# Fitting a minibinder to a Sulfobacillus universal stress protein

The most distinctive residue of this site is a phenylalanine on one of the target's helices, touched by both helices of the binder and by the loop between them. The target is a universal stress protein from Sulfobacillus, possibly one domain of it, and the binder is a 78-residue minibinder. Nothing here is measured: all structures and binding effects are computational predictions.

Target sequence: MEPVVVEVKSLLKSGVSLFGHMMKTVDALKPGQSLIVKSTFNPRPLIGHMKRKGYQVTQERIGKQYVTTFRPGEPAVKGGAAQDGRPDRPIEGPEHYLDNRGLLPPEPMQRTLALLQEVPEGHVVVIHNDRVPVFLLGQLDDEQIPYEIIPQADESAMVRILKTHDLSV

Starting binder: MRRRRPGPLTPEERADETLFWVEYFEYKLRNGEEPDVDFDELLFYVKWNIKRYGGERFRESYERLKRVKEEYERRKAQ

The predicted pose of the binder on its target:
Amino acid sequence: MEPVVVEVKSLLKSGVSLFGHMMKTVDALKPGQSLIVKSTFNPRPLIGHMKRKGYQVTQERIGKQYVTTFRPGEPAVKGGAAQDGRPDRPIEGPEHYLDNRGLLPPEPMQRTLALLQEVPEGHVVVIHNDRVPVFLLGQLDDEQIPYEIIPQADESAMVRILKTHDLSV
Amino acid sequence: MRRRRPGPLTPEERADETLFWVEYFEYKLRNGEEPDVDFDELLFYVKWNIKRYGGERFRESYERLKRVKEEYERRKAQ
């Protein structure tokens, strides 16, 4: 069955509600039909939504684009394996550990950003959060700051962040 | 060969991403569903982007998100 392909840039030019259009498209998918979304940003809200609907998700980066594929009914729930945040080079340096578990948002992000501003270039900030800090990671991507997500047996997330330069704030 | 990370978003692309998040929360509210990310973390993220980029789109998204949060909290108090 041919997948439905959506290019986010085209939708933005048309002026329609982006998430609203996505939900309409998802509702129109035929049984067994896949969805492919091409975007310049990581469509994290859509990914979460589609996982709750039982879709399997894979993502690849082609140039500046995210190509996110949603496949129905496939039990390959190792969804993070092909899209880990592993940097091109090993993250090494003096470590600063920050345990953010049990804190109420937005405190974990505030503390992490504050620590990143304080540590010297070449140092590593290691955080342990209750969940993957999607907004922080988006900011690090925008700053082109390397990080790696270290798998945890529970629902928590550990992230190692290399301070390569001061944040643009 | 090593995987390439995506390039940085432009301010306009970041504003598009932000709008997508706001629309997500509005959808969840409209459908009585729980979001799978935290409102206060997203509010902080949007404020951070306003500080970095300025621009009317981020401020509009911020105000829109605040209204969604207020309505969401009102419903949970019932």
């Amino acid at each position: 069955m041919e997948p439905v392909v959506v290019e986010v840039k085209s939708l933005l030019k048309s002026g329609v509600s982006l998430f609203g259009h996505m939900m309409k498209t998802v509702d129109a998918l035929k049984p067994g039909q896949s969805l492919i979304v091409k975007s310049t940003f990581n469509p994290r809200p859509l990914i979460g939504h589609m996982k709750r609907k039982g879709y399997q998700v894979t993502q690849e980066r082609i140039g500046k684009q995210y190509v996110t594929t949603f496949r129905p009914g496939e039990p390959a729930v190792k969804g993070g394996a092909a899209q880990d945040g592993r940097p091109d080079r090993p993250i090494e340096g003096p470590e600063h550990y920050l345990d953010n578990r049990g804190l109420l948002p937005p405190e974990p992000m505030q503390r992490t950003l504050a620590l990143l501003q304080e540590v010297p270039e070449g140092h590593v900030v290691v955080i342990h959060n209750d969940r993957v800090p999607v907004f922080l990671l988006g900011q690090l991507d925008d700053e082109q700051i390397p990080y790696e997500i270290i798998p945890q047996a529970d629902e928590s997330a550990m992230v190692r962040i290399l301070k390569t330069h001061d944040l643009s704030v | 060969m090593r995987r390439r990370r995506p390039g940085p978003l432009t301010p306009e692309e970041r504003a598009d991403e932000t709008l997508f998040w706001v629309e997500y929360f509005e959808y969840k509210l409209r459908n009585g569903e729980e979001p799978d990310v935290d409102f206060d973390e997203l509010l902080f993220y949007v404020k951070w982007n306003i500080k970095r980029y300025g621009g009317e789109r981020f401020r509009e998204s911020y105000e829109r998100l605040k209204r969604v949060k207020e309505e969401y909290e009102r419903r949970k108090a019932q």

That phenylalanine is target Phe135. In the starting model, binder helix 1 covers a hydrophobic patch around target Phe19, Phe41 and Pro45, while helix 2 runs past target Pro105, Met109 and Gln139. Each step changes the binder and is compared with the baseline, the best design so far.

## 1. Trp48→Arg

Carrying Trp48→Arg, the modelled complex appears about as stable as the baseline. On binder helix 2, the tryptophan rests against target Leu113 and Gln139. Arginine still touches the leucine and forms a hydrogen bond to the glutamine, which may make up for the lost ring. The starting design remains the baseline.

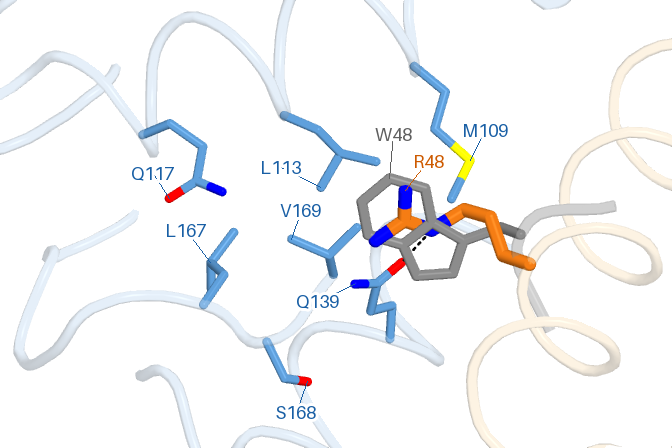
Trp48→Arg, with the old side chain in gray, the new one in orange and target residues, including Leu113 and Gln139, in blue. The close-ups each come from a single predicted structure, whose polar contacts are dashed; some don't hold up in repeat predictions, and the text doesn't count them.

## 2. Glu41→Asp/Trp48→Arg

Glu41→Asp/Trp48→Arg leaves the binder's predicted hold on the target tighter. In helix 2, binder Asp41 keeps the glutamate's contact with target Phe135 and adds target Pro105. Binder Arg48 meets target Leu113 and Gln139 as in step 1, and now also touches target Val169 and hydrogen-bonds to its backbone.

Since the arginine alone makes little difference, the shorter acid seems to tip the balance, either by itself or in partnership with it. Both changes enter the baseline.

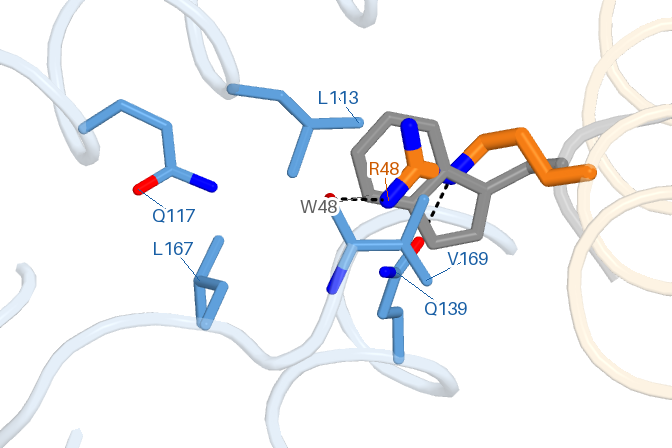
Trp48→Arg beside target Leu113, Gln139 and Val169.

## 3. Glu23→Trp/Arg52→Lys

Glu23→Trp/Arg52→Lys is predicted to disfavor complex formation. On helix 1, binder Glu23 hydrogen-bonds to the backbone of target Leu18 and Phe19. Tryptophan gives up those bonds and lies against target Leu12, Ser17 and Leu18. On helix 2, binder Arg52 only grazes the target, whereas lysine forms a salt bridge with target Glu143 and touches target Val169. A bulky ring may fit poorly where the carboxylate sat, but either change could be responsible, and neither is kept.

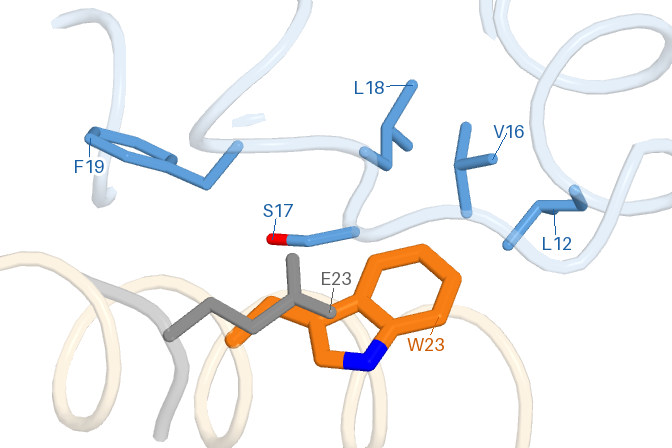
Glu23→Trp near target Leu12, Ser17, Leu18 and Phe19.

## 4. Met1→Leu/Tyr45→Met

The model suggests that Met1→Leu/Tyr45→Met has little effect on recognition of the target. Binder position 1 makes no lasting contact with either side chain. At position 45 in helix 2, methionine trades the tyrosine's contact with target Phe135 for target Met109 and Gln139, while binder Arg48 loses its hydrogen bond to that glutamine. A long, flexible hydrophobic residue can apparently find substitute packing here. The baseline stands.

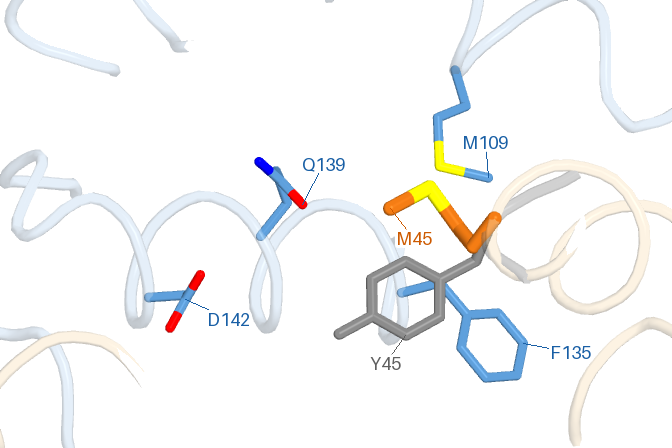
Tyr45→Met among target Met109, Phe135 and Gln139.

## 5. Phe20→Arg

Following Phe20→Arg, the target is expected to be bound far worse than by the baseline. Binder Phe20 projects from helix 1 into a pocket lined by target Leu18, Phe19, Met22, Phe41, Pro43, Pro45 and Leu46. Arginine touches only target Thr40, the binder shifts, and binder Leu9 comes off target Phe41. The likely reason is that a charged group is costly to bury among nonpolar residues, so the pocket loses its occupant. The phenylalanine stays.

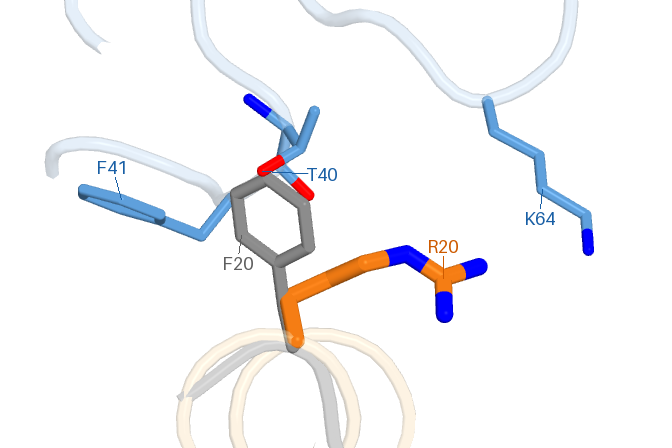
Phe20→Arg near target Thr40, Phe41 and Lys64, with the old binder superimposed on the new pose.

## 6. Asn49→Lys

With Asn49→Lys, the computed complex looks about as stable as the baseline. Binder Asn49, in helix 2, has no consistent partner on the target. Lysine reaches far enough to hydrogen-bond with target Gln139 and form a salt bridge with target Asp142. Such pairs may only just repay the cost of shedding water and ordering a flexible chain. The change is not kept.

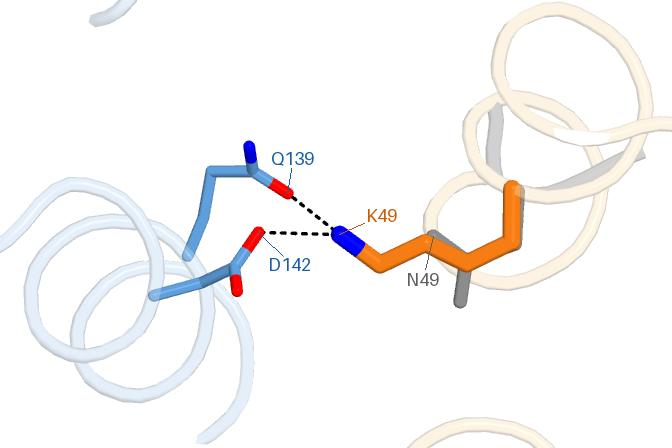
Asn49→Lys beside target Gln139 and Asp142.

## 7. Phe44→Ala

Phe44→Ala tightens the binder's predicted grip on the target. The phenylalanine on helix 2 lies against target Pro106, Met109, Gln110 and Leu113, whereas alanine touches target Pro105 and Pro106. The binder settles into a different position, and in its N-terminal loop Arg5 picks up target His165 and Pro8 moves to target Ser168.

One reading is that the large ring, for all its contacts, holds the binder away from a better overall fit. Ala44 joins Asp41 and Arg48 in the baseline.

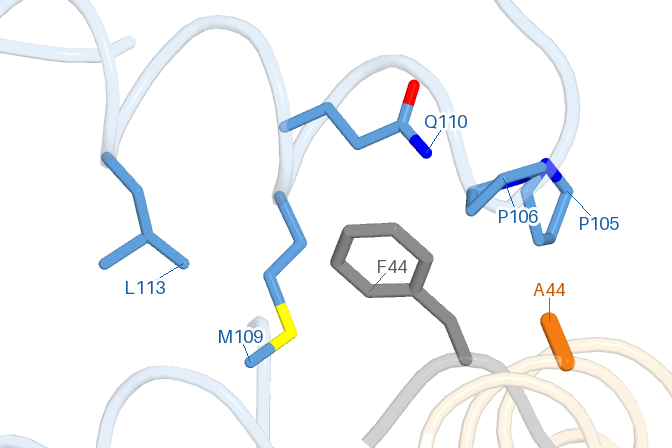
Phe44→Ala with target Pro105, Pro106, Met109 and Leu113.

## 8. Arg2→Lys/Pro8→Ala

Arg2→Lys/Pro8→Ala is predicted to leave complex formation essentially unaffected. Both sit in the binder's N-terminal loop, where neither residue at position 2 engages the target steadily. At position 8, the proline's contact with target Ser168 gives way to a backbone hydrogen bond with target Lys64, apparently an even trade. Neither change is carried forward.

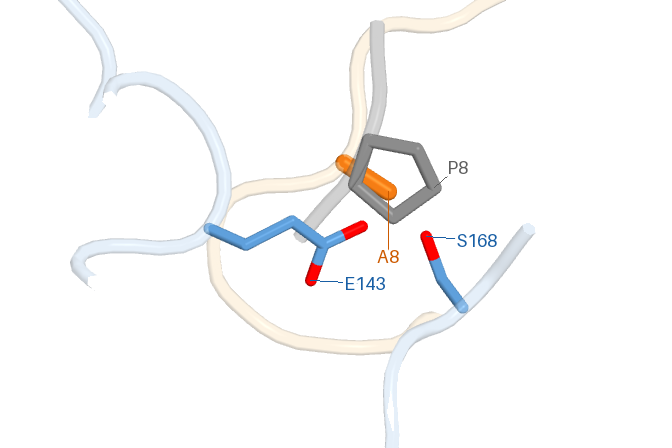
Pro8→Ala near target Glu143 and Ser168.

## 9. Arg2→Lys/Val37→Gly

Modelling suggests that Arg2→Lys/Val37→Gly hinders recognition of the target. Binder Lys2 again finds no partner. Binder Val37, in the loop between the helices, sits against target Val134 and Phe135, while glycine only brushes target Arg131 and Val134. Binder Ala44 also loses target Pro105 and Pro106. With the lysine tolerated in step 8, glycine is the likelier cause, perhaps by removing hydrophobic packing and loosening the loop. The pair is dropped.

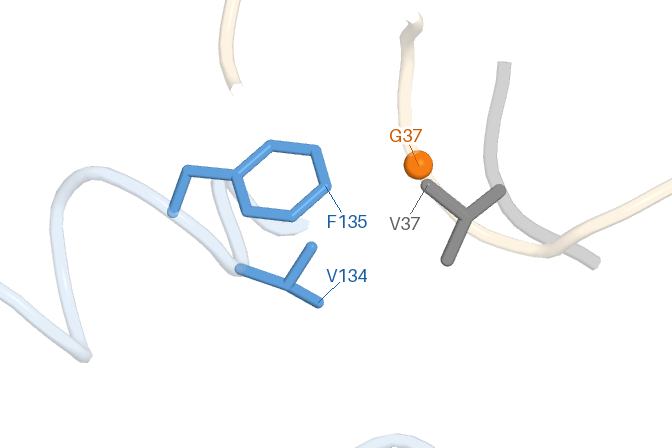
Val37→Gly beside target Val134 and Phe135.

## 10. Asp38→Ser

After Asp38→Ser, the target is expected to be bound about as well as by the baseline. Binder Asp38, in the same loop, forms a salt bridge with target Arg131, and serine keeps the contact without the charge. That bridge seems dispensable, possibly because binder Asp41 pairs with the same arginine. The baseline keeps its aspartate.

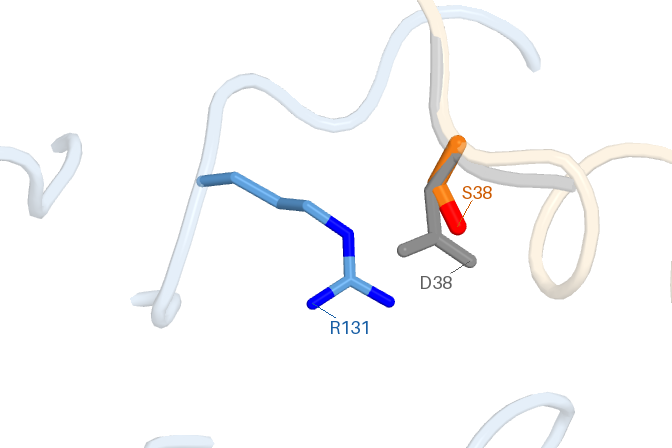
Asp38→Ser next to target Arg131.

## 11. Pro8→Ala

Carrying Pro8→Ala alone, the modelled complex appears roughly as stable as the baseline. Alanine again exchanges contact with target Ser168 for a backbone hydrogen bond to target Lys64. Binder Arg5 takes over the serine, and binder Pro6 lets go of target Arg61 and Gln144. This loop seems to have several comparable arrangements, and the proline stays.

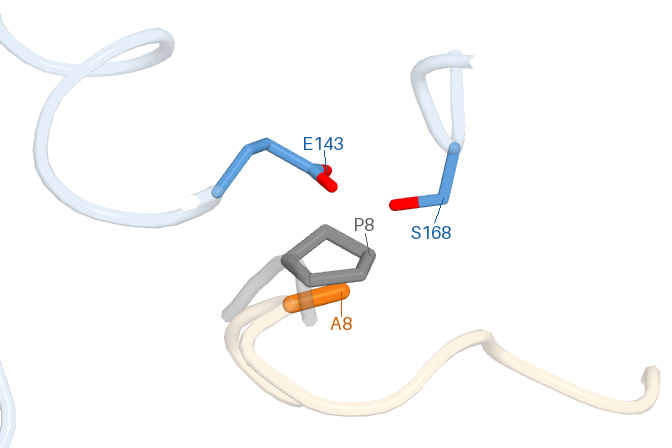
Pro8→Ala with target Glu143 and Ser168.

## 12. Asp36→Glu

Asp36→Glu leaves the computed hold on the target much as it was. From the binder's connecting loop, either acid forms a salt bridge with target Arg52, and the longer glutamate also lies against it. The flexible arginine can presumably accommodate both lengths. The baseline is unchanged.

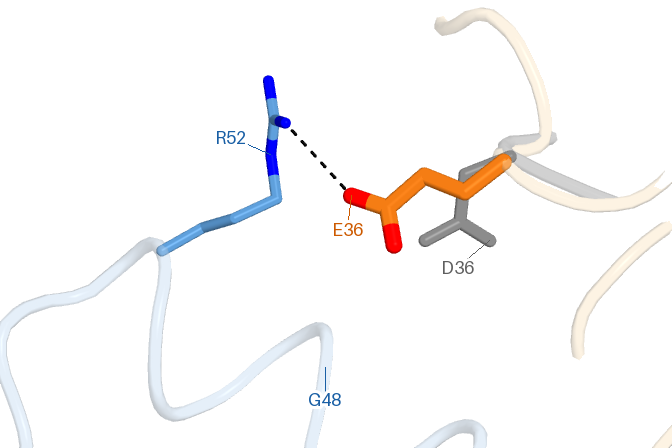
Asp36→Glu near target Gly48 and Arg52.

## 13. Asp41→His/Tyr45→Leu

In the model, Asp41→His/Tyr45→Leu likely disfavors complex formation. Histidine at binder position 41 touches target Pro105, Pro106, Met109 and Phe135 but lacks the aspartate's salt bridge with target Arg131. One turn along helix 2, leucine touches only target Gln139, where tyrosine covers target Met109 and Phe135. The lost charge pair, the lost aromatic packing or both could explain the result, and neither change is kept.

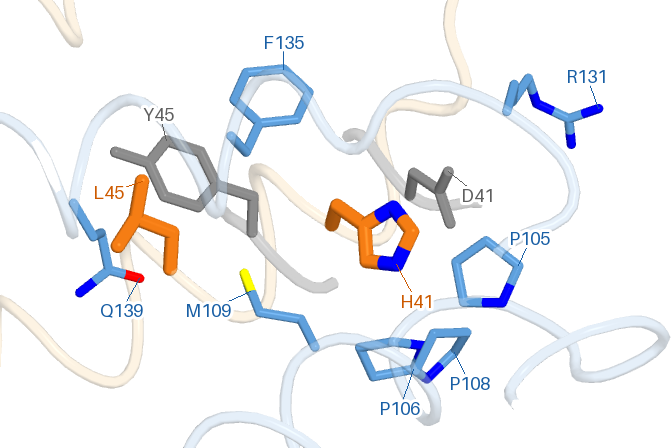
Asp41→His/Tyr45→Leu among target Pro105, Met109, Arg131, Phe135 and Gln139.

## 14. Glu23→Leu

The model suggests that Glu23→Leu hardly affects recognition of the target. Leucine cannot make the glutamate's hydrogen bonds to the backbone of target Leu18 and Phe19, but it nestles against both residues. Elsewhere, binder Glu12 and Asp16 gain salt bridges with target Lys9. The backbone bonds thus look replaceable, so their loss alone probably does not explain step 3. The glutamate stays.

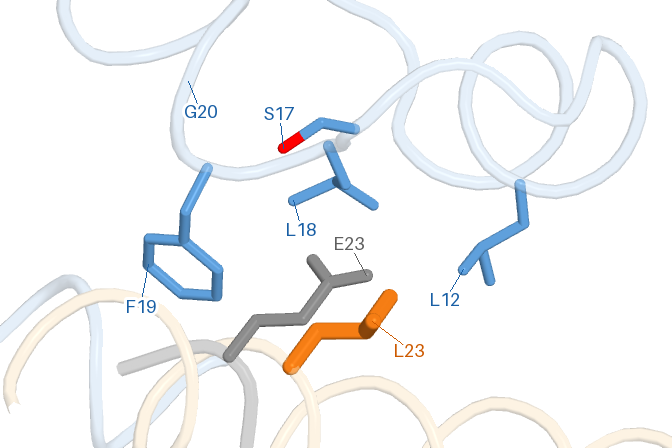
Glu23→Leu beside target Ser17, Leu18 and Phe19.

## 15. Glu13→Lys

Following Glu13→Lys, predicted binding is about as good as the baseline's. Either side chain on binder helix 1 touches target Thr40, and binder Pro6 loses its contact with target Arg61. Tolerance of a charge reversal suggests that the threonine contact depends little on charge. The change is not adopted.

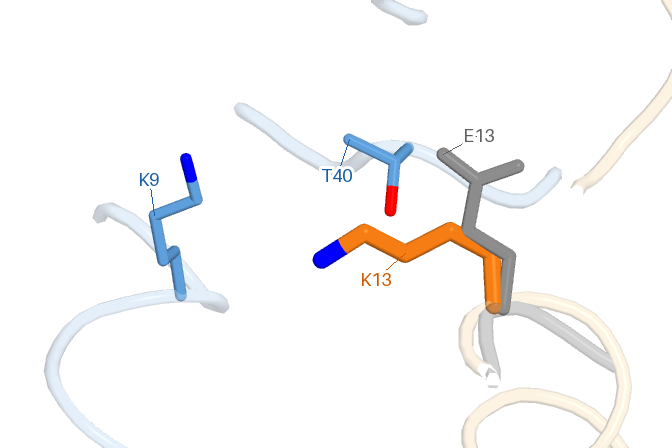
Glu13→Lys near target Lys9 and Thr40.

## 16. Glu17→Arg

With Glu17→Arg, the computed complex appears less stable than the baseline. Binder Glu17, on helix 1, touches target Phe41 and lies near the like-charged target Asp142. Arginine keeps the phenylalanine contact, adds target Gln139 and forms a salt bridge with that aspartate.

However, binder Arg14 loses its own bridge to target Asp142 and turns to target Glu143 and Ser168, while binder Leu9 leaves target Phe41. The new arginine may simply displace a better-placed neighbor. The baseline stands.

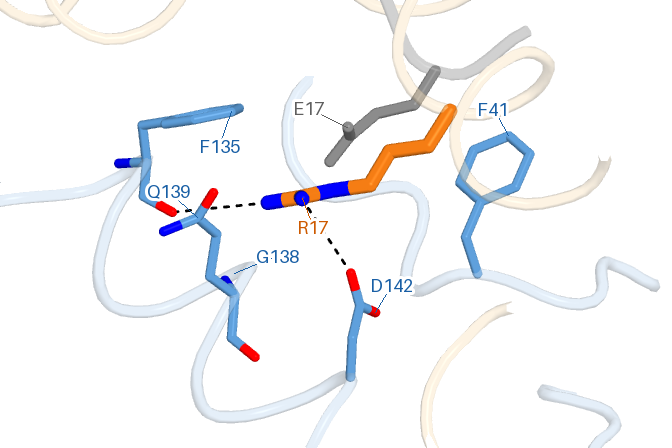
Glu17→Arg with target Phe41, Gln139 and Asp142.

## 17. Tyr45→Ser

Tyr45→Ser leaves the predicted hold on the target looser. The tyrosine on binder helix 2 lies against target Met109 and Phe135, which serine scarcely reaches, and the binder shifts. Together with steps 4 and 13, this suggests a need for a side chain long enough to meet at least one of those hydrophobic residues, although methionine's result comes from an earlier baseline. The tyrosine stays.

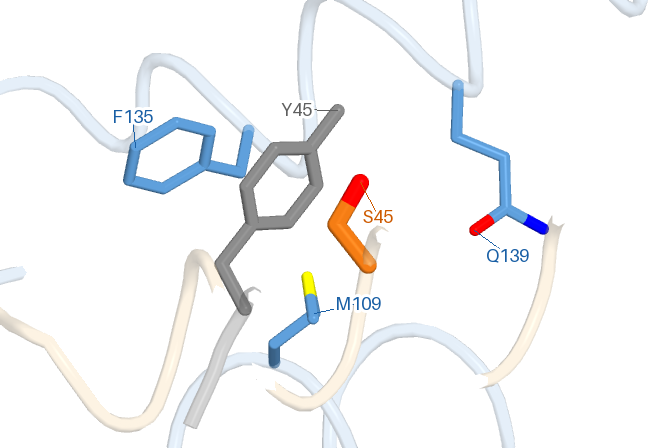
Tyr45→Ser beside target Met109, Phe135 and Gln139.

## 18. Asp41→Phe/Arg52→Thr

Asp41→Phe/Arg52→Thr is predicted to strongly disfavor complex formation. Phenylalanine at binder position 41 touches target Met109 but gives up both target Phe135 and the salt bridge with target Arg131, and binder Asp38 loses its bridge to that arginine too. Farther along helix 2, threonine loses binder Arg52's contact with target Val169. Stripping target Arg131 of both acidic partners is a plausible cause, though the two changes cannot be separated. Neither is kept.

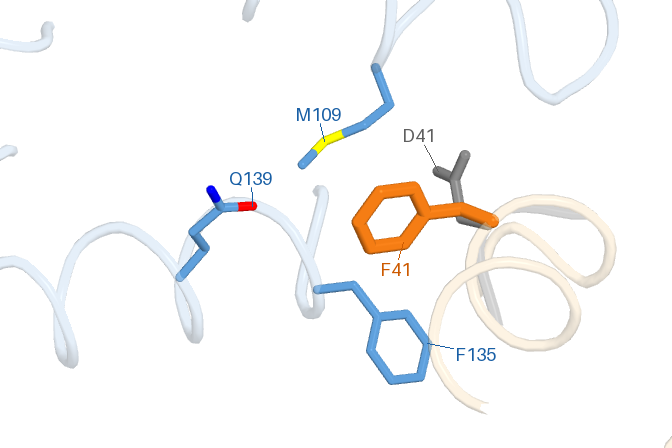
Asp41→Phe near target Met109, Phe135 and Gln139, with the old binder superimposed on the new pose.

## What this target wants from a binder

The best design overall is the one from step 7, which carries Glu41→Asp/Phe44→Ala/Trp48→Arg and is predicted to bind better than the start.

Final binder: MRRRRPGPLTPEERADETLFWVEYFEYKLRNGEEPDVDFDDLLAYVKRNIKRYGGERFRESYERLKRVKEEYERRKAQ

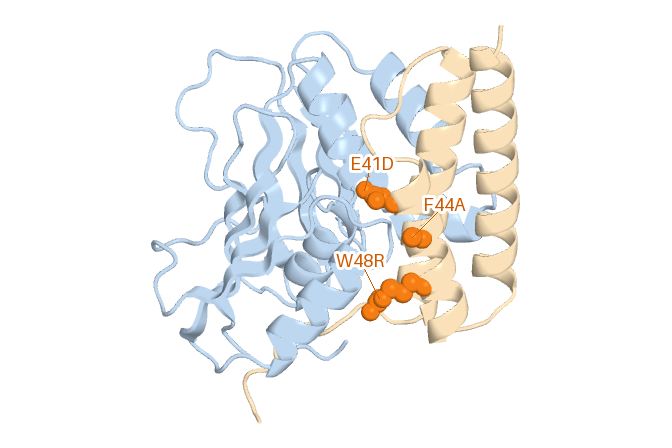
The whole final complex, with the target in pale blue, the binder in pale orange and the side chains that differ from the start as orange spheres.

On helix 1, the predictions favor a hydrophobic anchor, binder Phe20, in the pocket around target Phe19, Phe41 and Pro45. Binder Trp21, Tyr24 and Tyr27 extend that aromatic face, though no step tests them. Around target Phe135, the models favor nonpolar packing from binder Val37 and a long or aromatic side chain at binder position 45.

On helix 2, they also favor a small residue at position 44, facing target Pro105 and Pro106. At binder position 41 the best-supported choice is aspartate, which pairs with target Arg131 in the final model, although every change there comes with a second one. The substitutions tried singly at binder positions 8, 13, 23, 36, 38, 48 and 49 make little predicted difference.

The predictions argue against arginine in the anchor pocket or at binder position 17, against trimming binder positions 37 or 45 to a tiny residue, and more tentatively against rings at binder positions 23 and 41. They do not reliably reward an extra salt bridge, so check what a new contact displaces and how the whole binder sits afterward.